The target was a response regulatory domain-containing protein from Pseudobdellovibrionaceae. The binder, an antibody Fv, sat on a site made mostly of helices, with neighbouring loops and the edge of a strand.

Target sequence: MVRYIIADDAPFIHEIIKNVMPEGMFEHVGSAYNGLEAIDLVKRTLPDVVFLDFVMPAKSGVEAITEMKQIWPDLKIIGVSTVDNTGIIQMAMRNGMNTFLEKPFTKDTLFEALATVGYVVNSHQKMKESV

Starting design: VH: EVQLVQSGPELKKPGASVKVSCKASGYTFRYSFINWVRQAPGQGLEWMGWILVKTGKPTYADDFKGRFVFSLDTSVSTAYLQISSLKAEDTAVYYCERVDNFDNWGQGTLVTVSS VL: DIQVTQSPSSLSASVGDRVTITCITSTDEDFTMNWYQQKPGKVPKLLISGASYLLPGVPSRFSGSGSGTDFTLTISSLQPEDVATYYCLQSGEYSSTFGQGTKVEIK

Predicted starting complex, target first:
């Protein structure tokens, strides 16, 4: 089971992601609603994947990425953001963010982001409907 | 395996144009940045700018606004650097680099501008 | 308009020596600092990201430190394979800037 966490201050984003993720392949192991909680959650759970809203505020997002990678170098970080801040996205990627998922996202773009970090979703798997 | 494969060396006269290609493979091209970096013979590295593949939006360093144009052909996962009105001082190796923390560079393309 | 001043421009040291290379930026505003190694005839190689994160596979004798405007790459015990030119890269929201480079040689 691929273990993942969600770090976003908007509770509905957590529900959208959980509803889309294939339950037979992925296990939700925690949610964080700010950057400090996210870092602590990585320490406690050592997940395979984090969905991280690094735009809130963008500066603390890049610092959180660096700290998460120092704690858990094998962590895959999918930044969840708009693409309006291309320079900030680049800074995040240079510091360990593995890819990004543009808001708003679909099931297909979420699965593409997972594939980018090495987790290909099996098309025969049963999963909940997305929004 | 991530690879960036650049086009071969170019010999040009002043005033001509050149287009360097950088073909990417082994990763999702759409969600990446490509940097362009110049190194003149015996000189240091110079950042020229970047392009976000998903939007095609380039950002240029101040010294590279004008004659230097970044572009993409996403159908073949390729980034391009075009240099117009070539000058002798444009003689350099031109690198493409995929922005990440795993350090993916093209092999470099030597462009020589001489009369 | 961000400037990065890297020093020294060159140095020569013996095997086993501690080597320190510095980059000073013209701004303390938000950016990241990376360090690259370029051996003669080779493409650049990223050693350190985010000022202090050592990339996987990079020898532990390399370390990075610093904050604000002052950043340092240290080689704790210089080895023959470390003969190269080293560059810092300051990356900000709107631009990136390489330092001028430091050529490291064995005495």
């Amino acid at each position: 089971m691929v273990r993942y966490i969600i770090a976003d201050d908007a509770p509905f984003i957590h529900e959208i992601i959980k509803n889309v993720m294939p339950e037979g392949m992925f296990e939700h192991v925690g949610s964080a609603y700010n950057g400090l909680e996210a870092i602590d959650l990585v320490k406690r759970t050592l997940p395979d994947v984090v969905f991280l809203d690094f735009v809130m505020p963008a500066k603390s997002g890049v610092e959180a990425i660096t700290e998460m990678k120092q704690i858990w170098p094998d962590l895959k970080i999918i930044g969840v953001s708009t693409v309006d801040n291309t320079g900030i996205i680049q800074m995040a990627m240079r510091n360990g963010m593995n890819t990004f998922l543009e808001k708003p996202f679909t099931k297909d773009t979420l699965f593409e982001a997972l594939a980018t970090v090495g987790y290909v979703v099996n098309s025969h798997q049963k999963m909940k409907e997305s929004v | 395996e991530v690879q960036l494969v650049q086009s071969g060396p170019e010999l040009k006269k002043p005033g001509a144009s050149v287009k360097v290609s950088c073909k990417a493979s082994g990763y999702t091209f759409r969600y990446s940045f490509i940097n362009w970096v110049r190194q003149a013979p015996g000189q240091g590295l110079e950042w020229m700018g970047w392009i976000l593949v998903k939007t095609g939006k380039p950002t240029y360093a101040d010294d590279f606004k004008g004659r230097f144009v970044f572009s993409l052909d996403t159908s073949v996962s390729t980034a391009y650097l075009q240099i117009s009105s070539l000058k002798a001082e444009d003689t350099a190796v031109y690198y493409c680099e995929r922005v990440d923390n795993f350090d993916n560079w093209g092999q470099g393309t030597l462009v020589t501008v001489s009369s | 308009d961000i400037q990065v001043t890297q020093s020294p421009s060159s140095l020569s040291a013996s095997v086993g020596d501690r080597v320190t290379i510095t980059c000073i930026t013209s701004t303390d505003e938000d950016f990241t600092m990376n360090w690259y190694q370029q051996k003669p005839g080779k493409v650049p190689k990223l050693l350190i990201s985010g000022a202090s994160y050592l990339l996987p596979g990079v020898p532990s004798r390399f370390s990075g430190s610093g904050s604000g405007t002052d950043f340092t790459l240290t080689i704790s015990s210089l080895q023959p394979e470390d003969v190269a030119t080293y560059y810092c890269l300051q990356s900000g929201e709107y631009s990136s800037t390489f330092g001028q480079g430091t050529k490291v040689e064995i005495k």

Antibody residues carry the prefix HC (heavy chain) or LC (light chain) and are numbered sequentially along each chain; unprefixed residues belong to the target. Each step altered the template, meaning the best design so far, and was compared with it. All structures and binding effects here were model predictions, and experiments might show something different.

The first step combined HC Thr55Ser, HC Glu97Ile, LC Leu89Phe and LC Gly92Leu. HC Glu97, in CDR-H3, formed a salt bridge with Arg94, while the other three only grazed the target. The set was predicted to weaken binding. LC Phe89 packed on Arg94, but HC Ile97 made no steady contact. Losing the original charge pair may have hurt, even though HC Asp103 picked up a salt bridge to the same arginine.

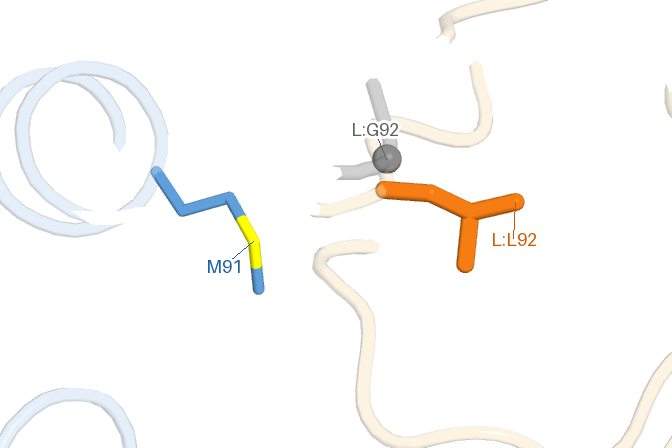
LC Gly92Leu beside Met91, with the old side chain in gray, the new one in orange and target residues in blue. Only one of the repeated predictions is pictured each time, with dashes for its possible hydrogen bonds; the description keeps to bonds found in a majority of the models.

Step two, LC Asp30Leu, replaced a CDR-L1 residue that rested against Lys59. Predicted binding was essentially unchanged. Leucine kept that contact and reached Met91, suggesting that the negative charge was dispensable.

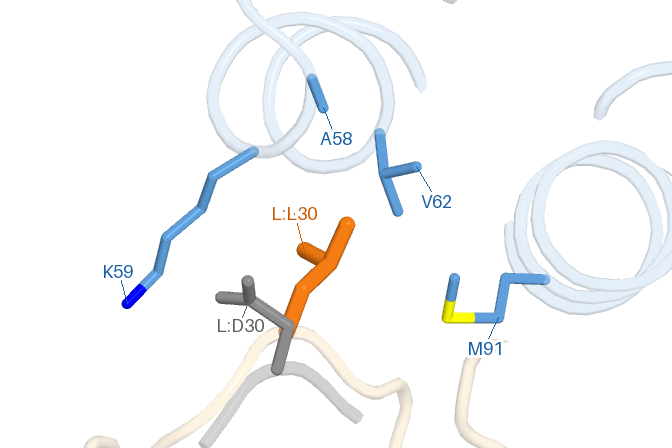
LC Asp30Leu with Ala58, Lys59, Val62 and Met91.

Next door, LC Phe31Tyr added a hydroxyl to a ring that brushed Met91. This made no appreciable difference to predicted binding. Tyrosine packed more closely on the methionine, apparently to little benefit.

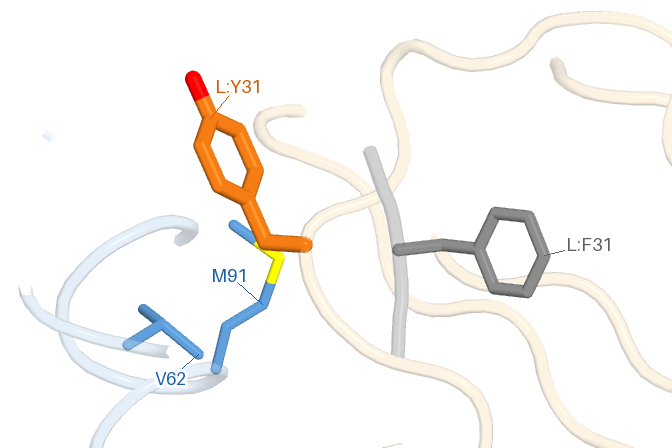
LC Phe31Tyr near Val62 and Met91.

Step four paired HC Phe33Asn with LC Ser52Thr. The CDR-H1 phenylalanine lay across Thr86, Ile89, Gln90 and Met93, whereas the serine had no steady partner. The pair was predicted to weaken binding sharply, and the complex could not be modelled reliably. A small polar amide was probably a poor cover for this largely nonpolar patch.

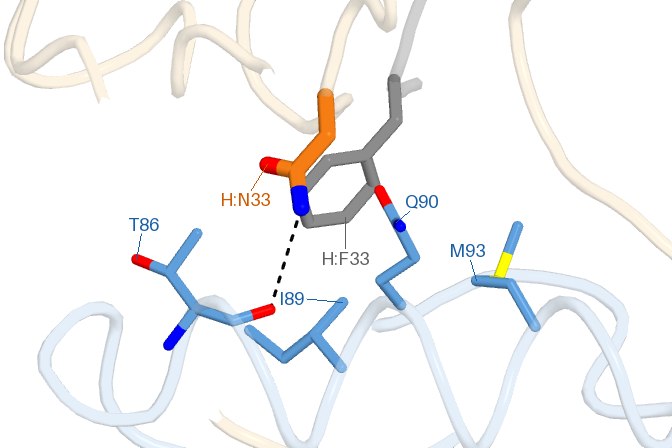
HC Phe33Asn with Thr86, Ile89, Gln90 and Met93.

HC Tyr31Phe, HC Glu97Arg, LC Phe31Lys and LC Glu93Asp came next. HC Tyr31 packed on Phe100 and Glu112, HC Glu97 paired with Arg94, LC Phe31 skimmed Met91, and LC Glu93, in CDR-L3, leaned on Ile88. Predicted binding weakened greatly, with no dependable structure to inspect. Putting an arginine opposite Arg94 could have turned attraction into repulsion, though any of the four might have contributed.

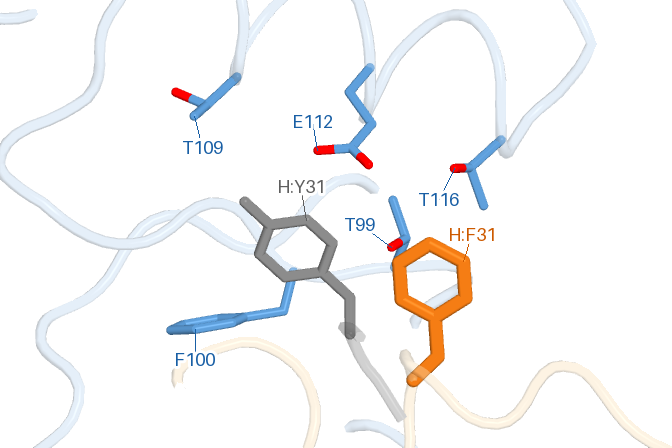
HC Tyr31Phe near Phe100, Glu112 and Thr116.

Step six made LC Ser49Asp, at a framework position just within reach of Arg94 and Asn95, and LC Glu93Trp, beside Ile88. Together they were predicted to weaken binding severely. The binding arrangement was too uncertain for contacts to explain why.

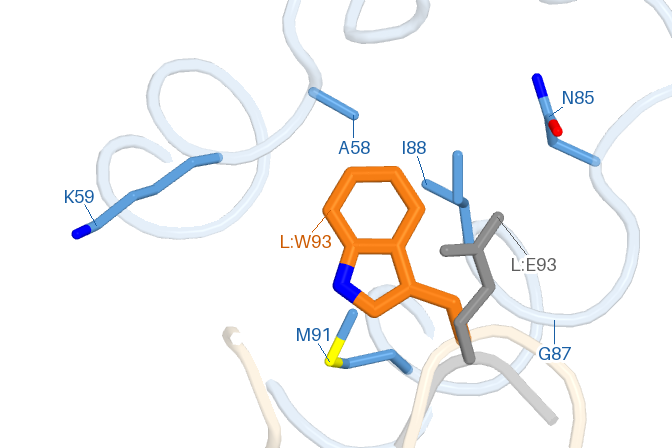
LC Glu93Trp near Asn85, Gly87, Ile88 and Met91.

LC Asp30Tyr then revisited the position next to Lys59. Binding was predicted to stay about level. The ring packed on Met91 instead, and HC Asn35 lost a hydrogen bond to Gln90. LC position 30 seemed to tolerate quite different side chains.

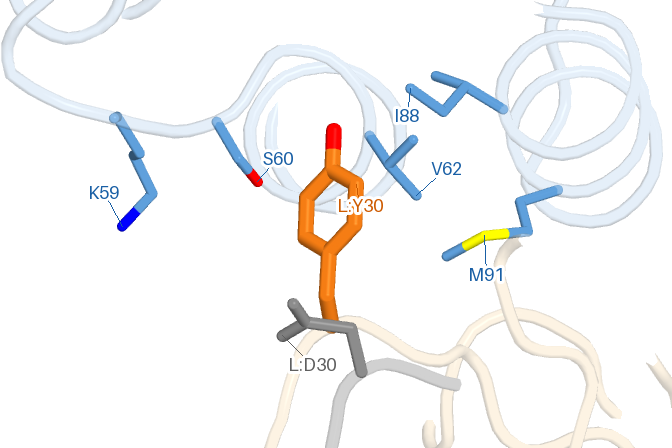
LC Asp30Tyr near Lys59, Val62 and Met91.

In step eight, HC Phe33Ile changed the ring covering Thr86, Ile89, Gln90 and Met93, and LC Gly50Ser changed a CDR-L2 residue whose backbone hydrogen-bonded to Asn95. This pair was predicted to strengthen binding and became the template. Isoleucine retained all but the Met93 contact, serine hydrogen-bonded to Asn95, and HC Trp50 gained packing on Thr86. The patch seemed to accept a smaller side chain that remained hydrophobic, although neither substitution was tested alone.

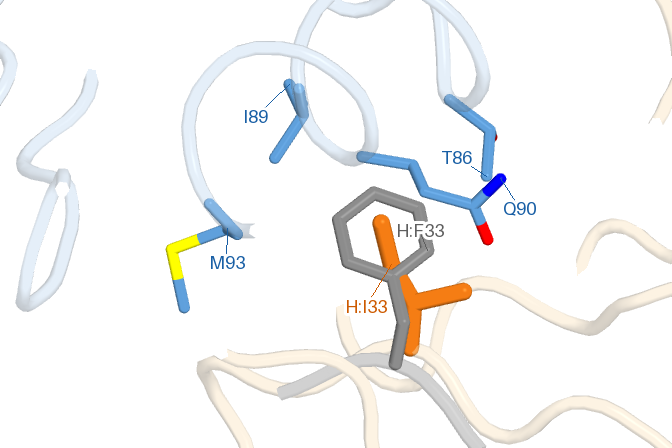
HC Phe33Ile with Thr86, Ile89, Gln90 and Met93.

Step nine brought HC Leu52Ala, LC Thr32Ile, LC Ser52Arg and LC Glu93Asp. HC Leu52, in CDR-H2, packed on Thr86 and Phe100, LC Thr32 touched Met91, and LC Ser52 had no stable contact. In this template, LC Glu93 hydrogen-bonded to Asn85 as well as touching Ile88. The result was a large predicted weakening of binding. Alanine no longer reached Phe100, HC Lys54 also left that ring, and aspartate lost Asn85. These losses plausibly outweighed the new packing of LC Ile32 on Lys59 and Val62.

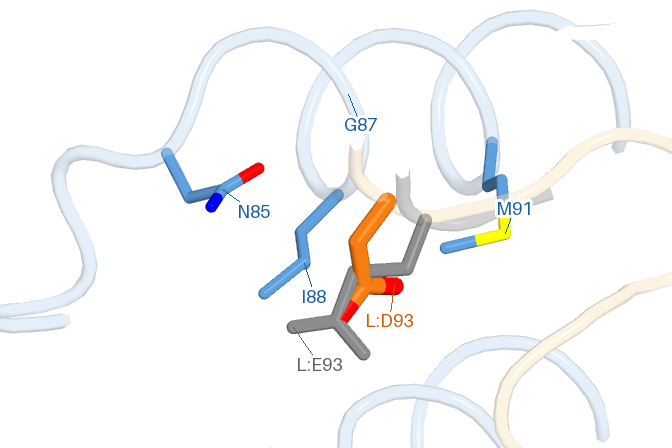
LC Glu93Asp with Asn85, Gly87, Ile88 and Met91.

Two CDR-H3 substitutions followed, HC Val99Phe and HC Asp103Glu. The valine sat against Gln90 and Arg94, and the aspartate made no lasting contact. They were predicted to weaken binding substantially. Phenylalanine exchanged Gln90 for Met93, while glutamate found no partner. The ring may have been too bulky for this central position.

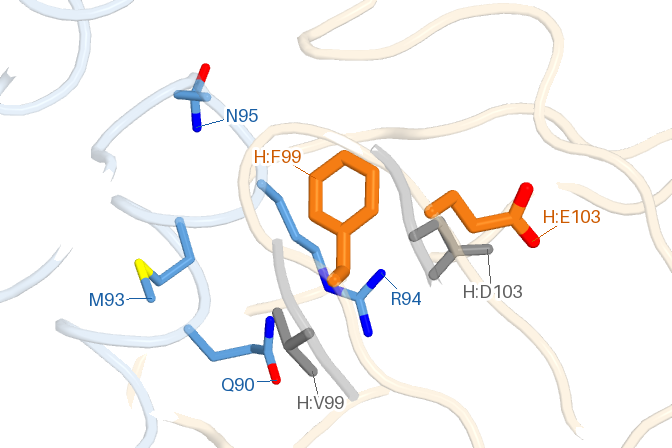
HC Val99Phe and HC Asp103Glu near Gln90, Met93, Arg94 and Asn95.

Step eleven was HC Arg30Lys, in CDR-H1. The arginine had paired with Glu112 in the starting design but had no steady contact in the current template. The substitution was predicted to strengthen binding and was carried forward. Lysine formed a salt bridge with Glu112, so the same charge on a different side chain probably suited the geometry better.

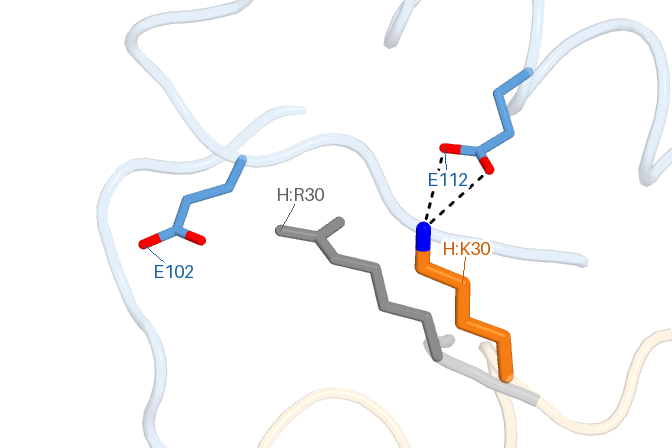
HC Arg30Lys with Glu102 and Glu112.

Step twelve combined LC Asp30Leu, beside Lys59, with LC Glu93Phe, at the contact with Asn85 and Ile88. Predicted binding weakened markedly. Both new side chains reached Met91, and the phenylalanine's backbone hydrogen-bonded to Gly87, but the Asn85 bond disappeared. Since the leucine had been neutral earlier, the phenylalanine was the likelier cause.

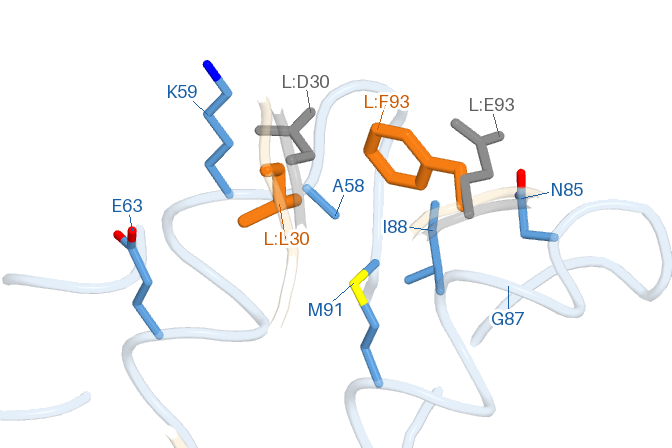
LC Glu93Phe and LC Asp30Leu near Lys59, Asn85, Ile88 and Met91.

LC Glu93Tyr then changed the partner of Asn85 and Ile88 on its own. It was predicted to weaken binding. Tyrosine made the same contacts as phenylalanine had, and in this setting they apparently did not repay the loss of Asn85.

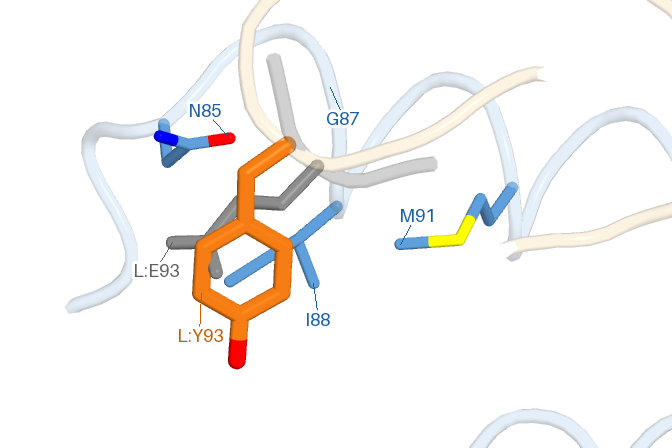
LC Glu93Tyr with Asn85, Gly87, Ile88 and Met91.

Step fourteen joined HC Lys54Tyr and HC Asp100Ser with LC Asp30Leu and LC Glu93Tyr. HC Lys54, in CDR-H2, packed on Phe100 and formed a salt bridge with Glu102, and HC Asp100 lightly touched Met93 and Arg94. The LC residues still met Lys59, Asn85 and Ile88. The combination was predicted to strengthen binding greatly, and all four entered the template.

HC Tyr54 spread over Val83, Phe100 and Glu102, hydrogen-bonding to the glutamate, while HC Ser100 remained peripheral. LC Leu30 now packed on Val62, Glu63 and Met91, and LC Tyr93 repeated its earlier contacts. A tyrosine that could cover nonpolar surface and still satisfy Glu102 was an appealing explanation, especially as neither LC substitution had helped alone. However, removing the charge of HC Asp100, or cooperation among the four, could also have mattered.

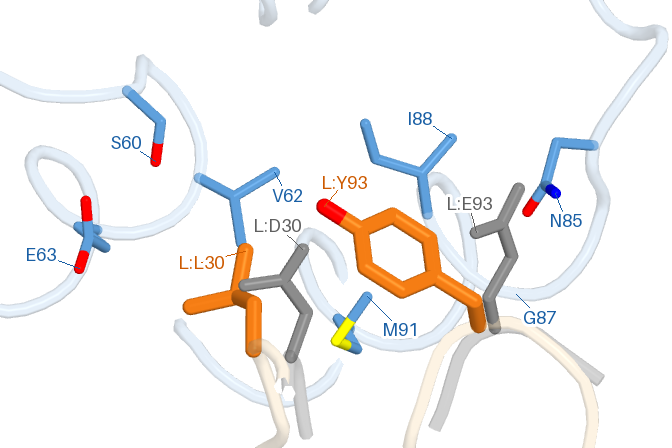
LC Glu93Tyr and LC Asp30Leu near Val62, Glu63, Gly87, Ile88 and Met91.

Step fifteen made HC Asn101Tyr and LC Leu30Trp. The asparagine touched Gly96 and shared a backbone hydrogen bond with Met93, and the leucine lay on Val62, Glu63 and Met91. Predicted binding barely moved, so the template stayed. Tyrosine added Lys69 and Asn95, and tryptophan reached Ala58 and Lys59. Losses elsewhere, including a hydrogen bond from LC Ser91 to Arg94, may have offset those gains.

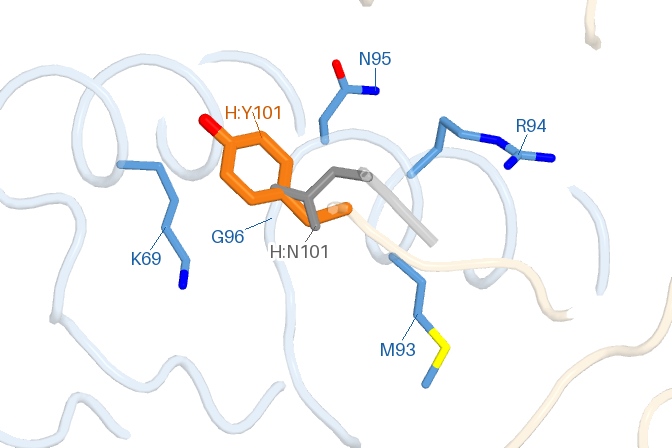
HC Asn101Tyr with Lys69, Met93, Arg94, Asn95 and Gly96.

The best design overall came from step fourteen and was predicted to bind far more strongly than the start. It carried HC Arg30Lys, HC Phe33Ile, HC Lys54Tyr, HC Asp100Ser, LC Asp30Leu, LC Gly50Ser and LC Glu93Tyr.

Final design: VH: EVQLVQSGPELKKPGASVKVSCKASGYTFKYSIINWVRQAPGQGLEWMGWILVYTGKPTYADDFKGRFVFSLDTSVSTAYLQISSLKAEDTAVYYCERVSNFDNWGQGTLVTVSS VL: DIQVTQSPSSLSASVGDRVTITCITSTDELFTMNWYQQKPGKVPKLLISSASYLLPGVPSRFSGSGSGTDFTLTISSLQPEDVATYYCLQSGYYSSTFGQGTKVEIK

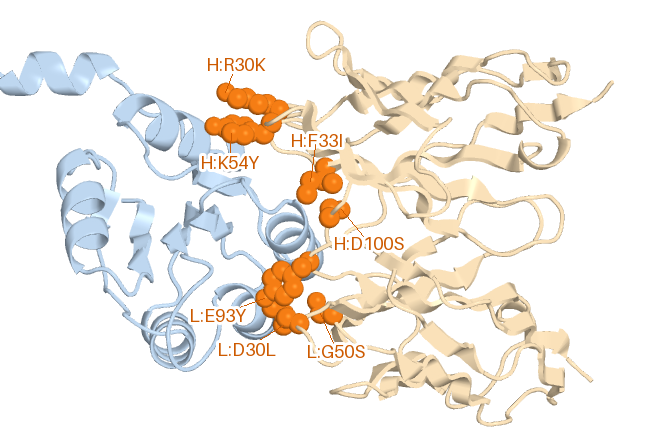
The final complex, with the target in pale blue, the binder in pale orange and side chains that differ from the start as orange spheres.

The predictions favored hydrophobic cover for the helix running from Thr86 to Met93, supplied by HC Ile33, HC Trp50 and a compact HC Val99. Phe100 was best served by HC Tyr31, HC Leu52 and HC Tyr54, the last also bonding to Glu102. Charged target residues had matching partners: HC Lys30 for Glu112, and HC Glu97 for Arg94, supported by hydrogen bonds from LC Tyr36 and LC Ser91. A small polar LC Ser50 suited Thr66 and Asn95, while LC position 30 was permissive.

The predictions disfavored designs that removed or reversed the charge at HC 97, made HC 33 polar, shortened HC 52 or enlarged HC 99, though each was seen only alongside other substitutions. At LC 93, they favored keeping glutamate unless tyrosine came with its three companions from step fourteen.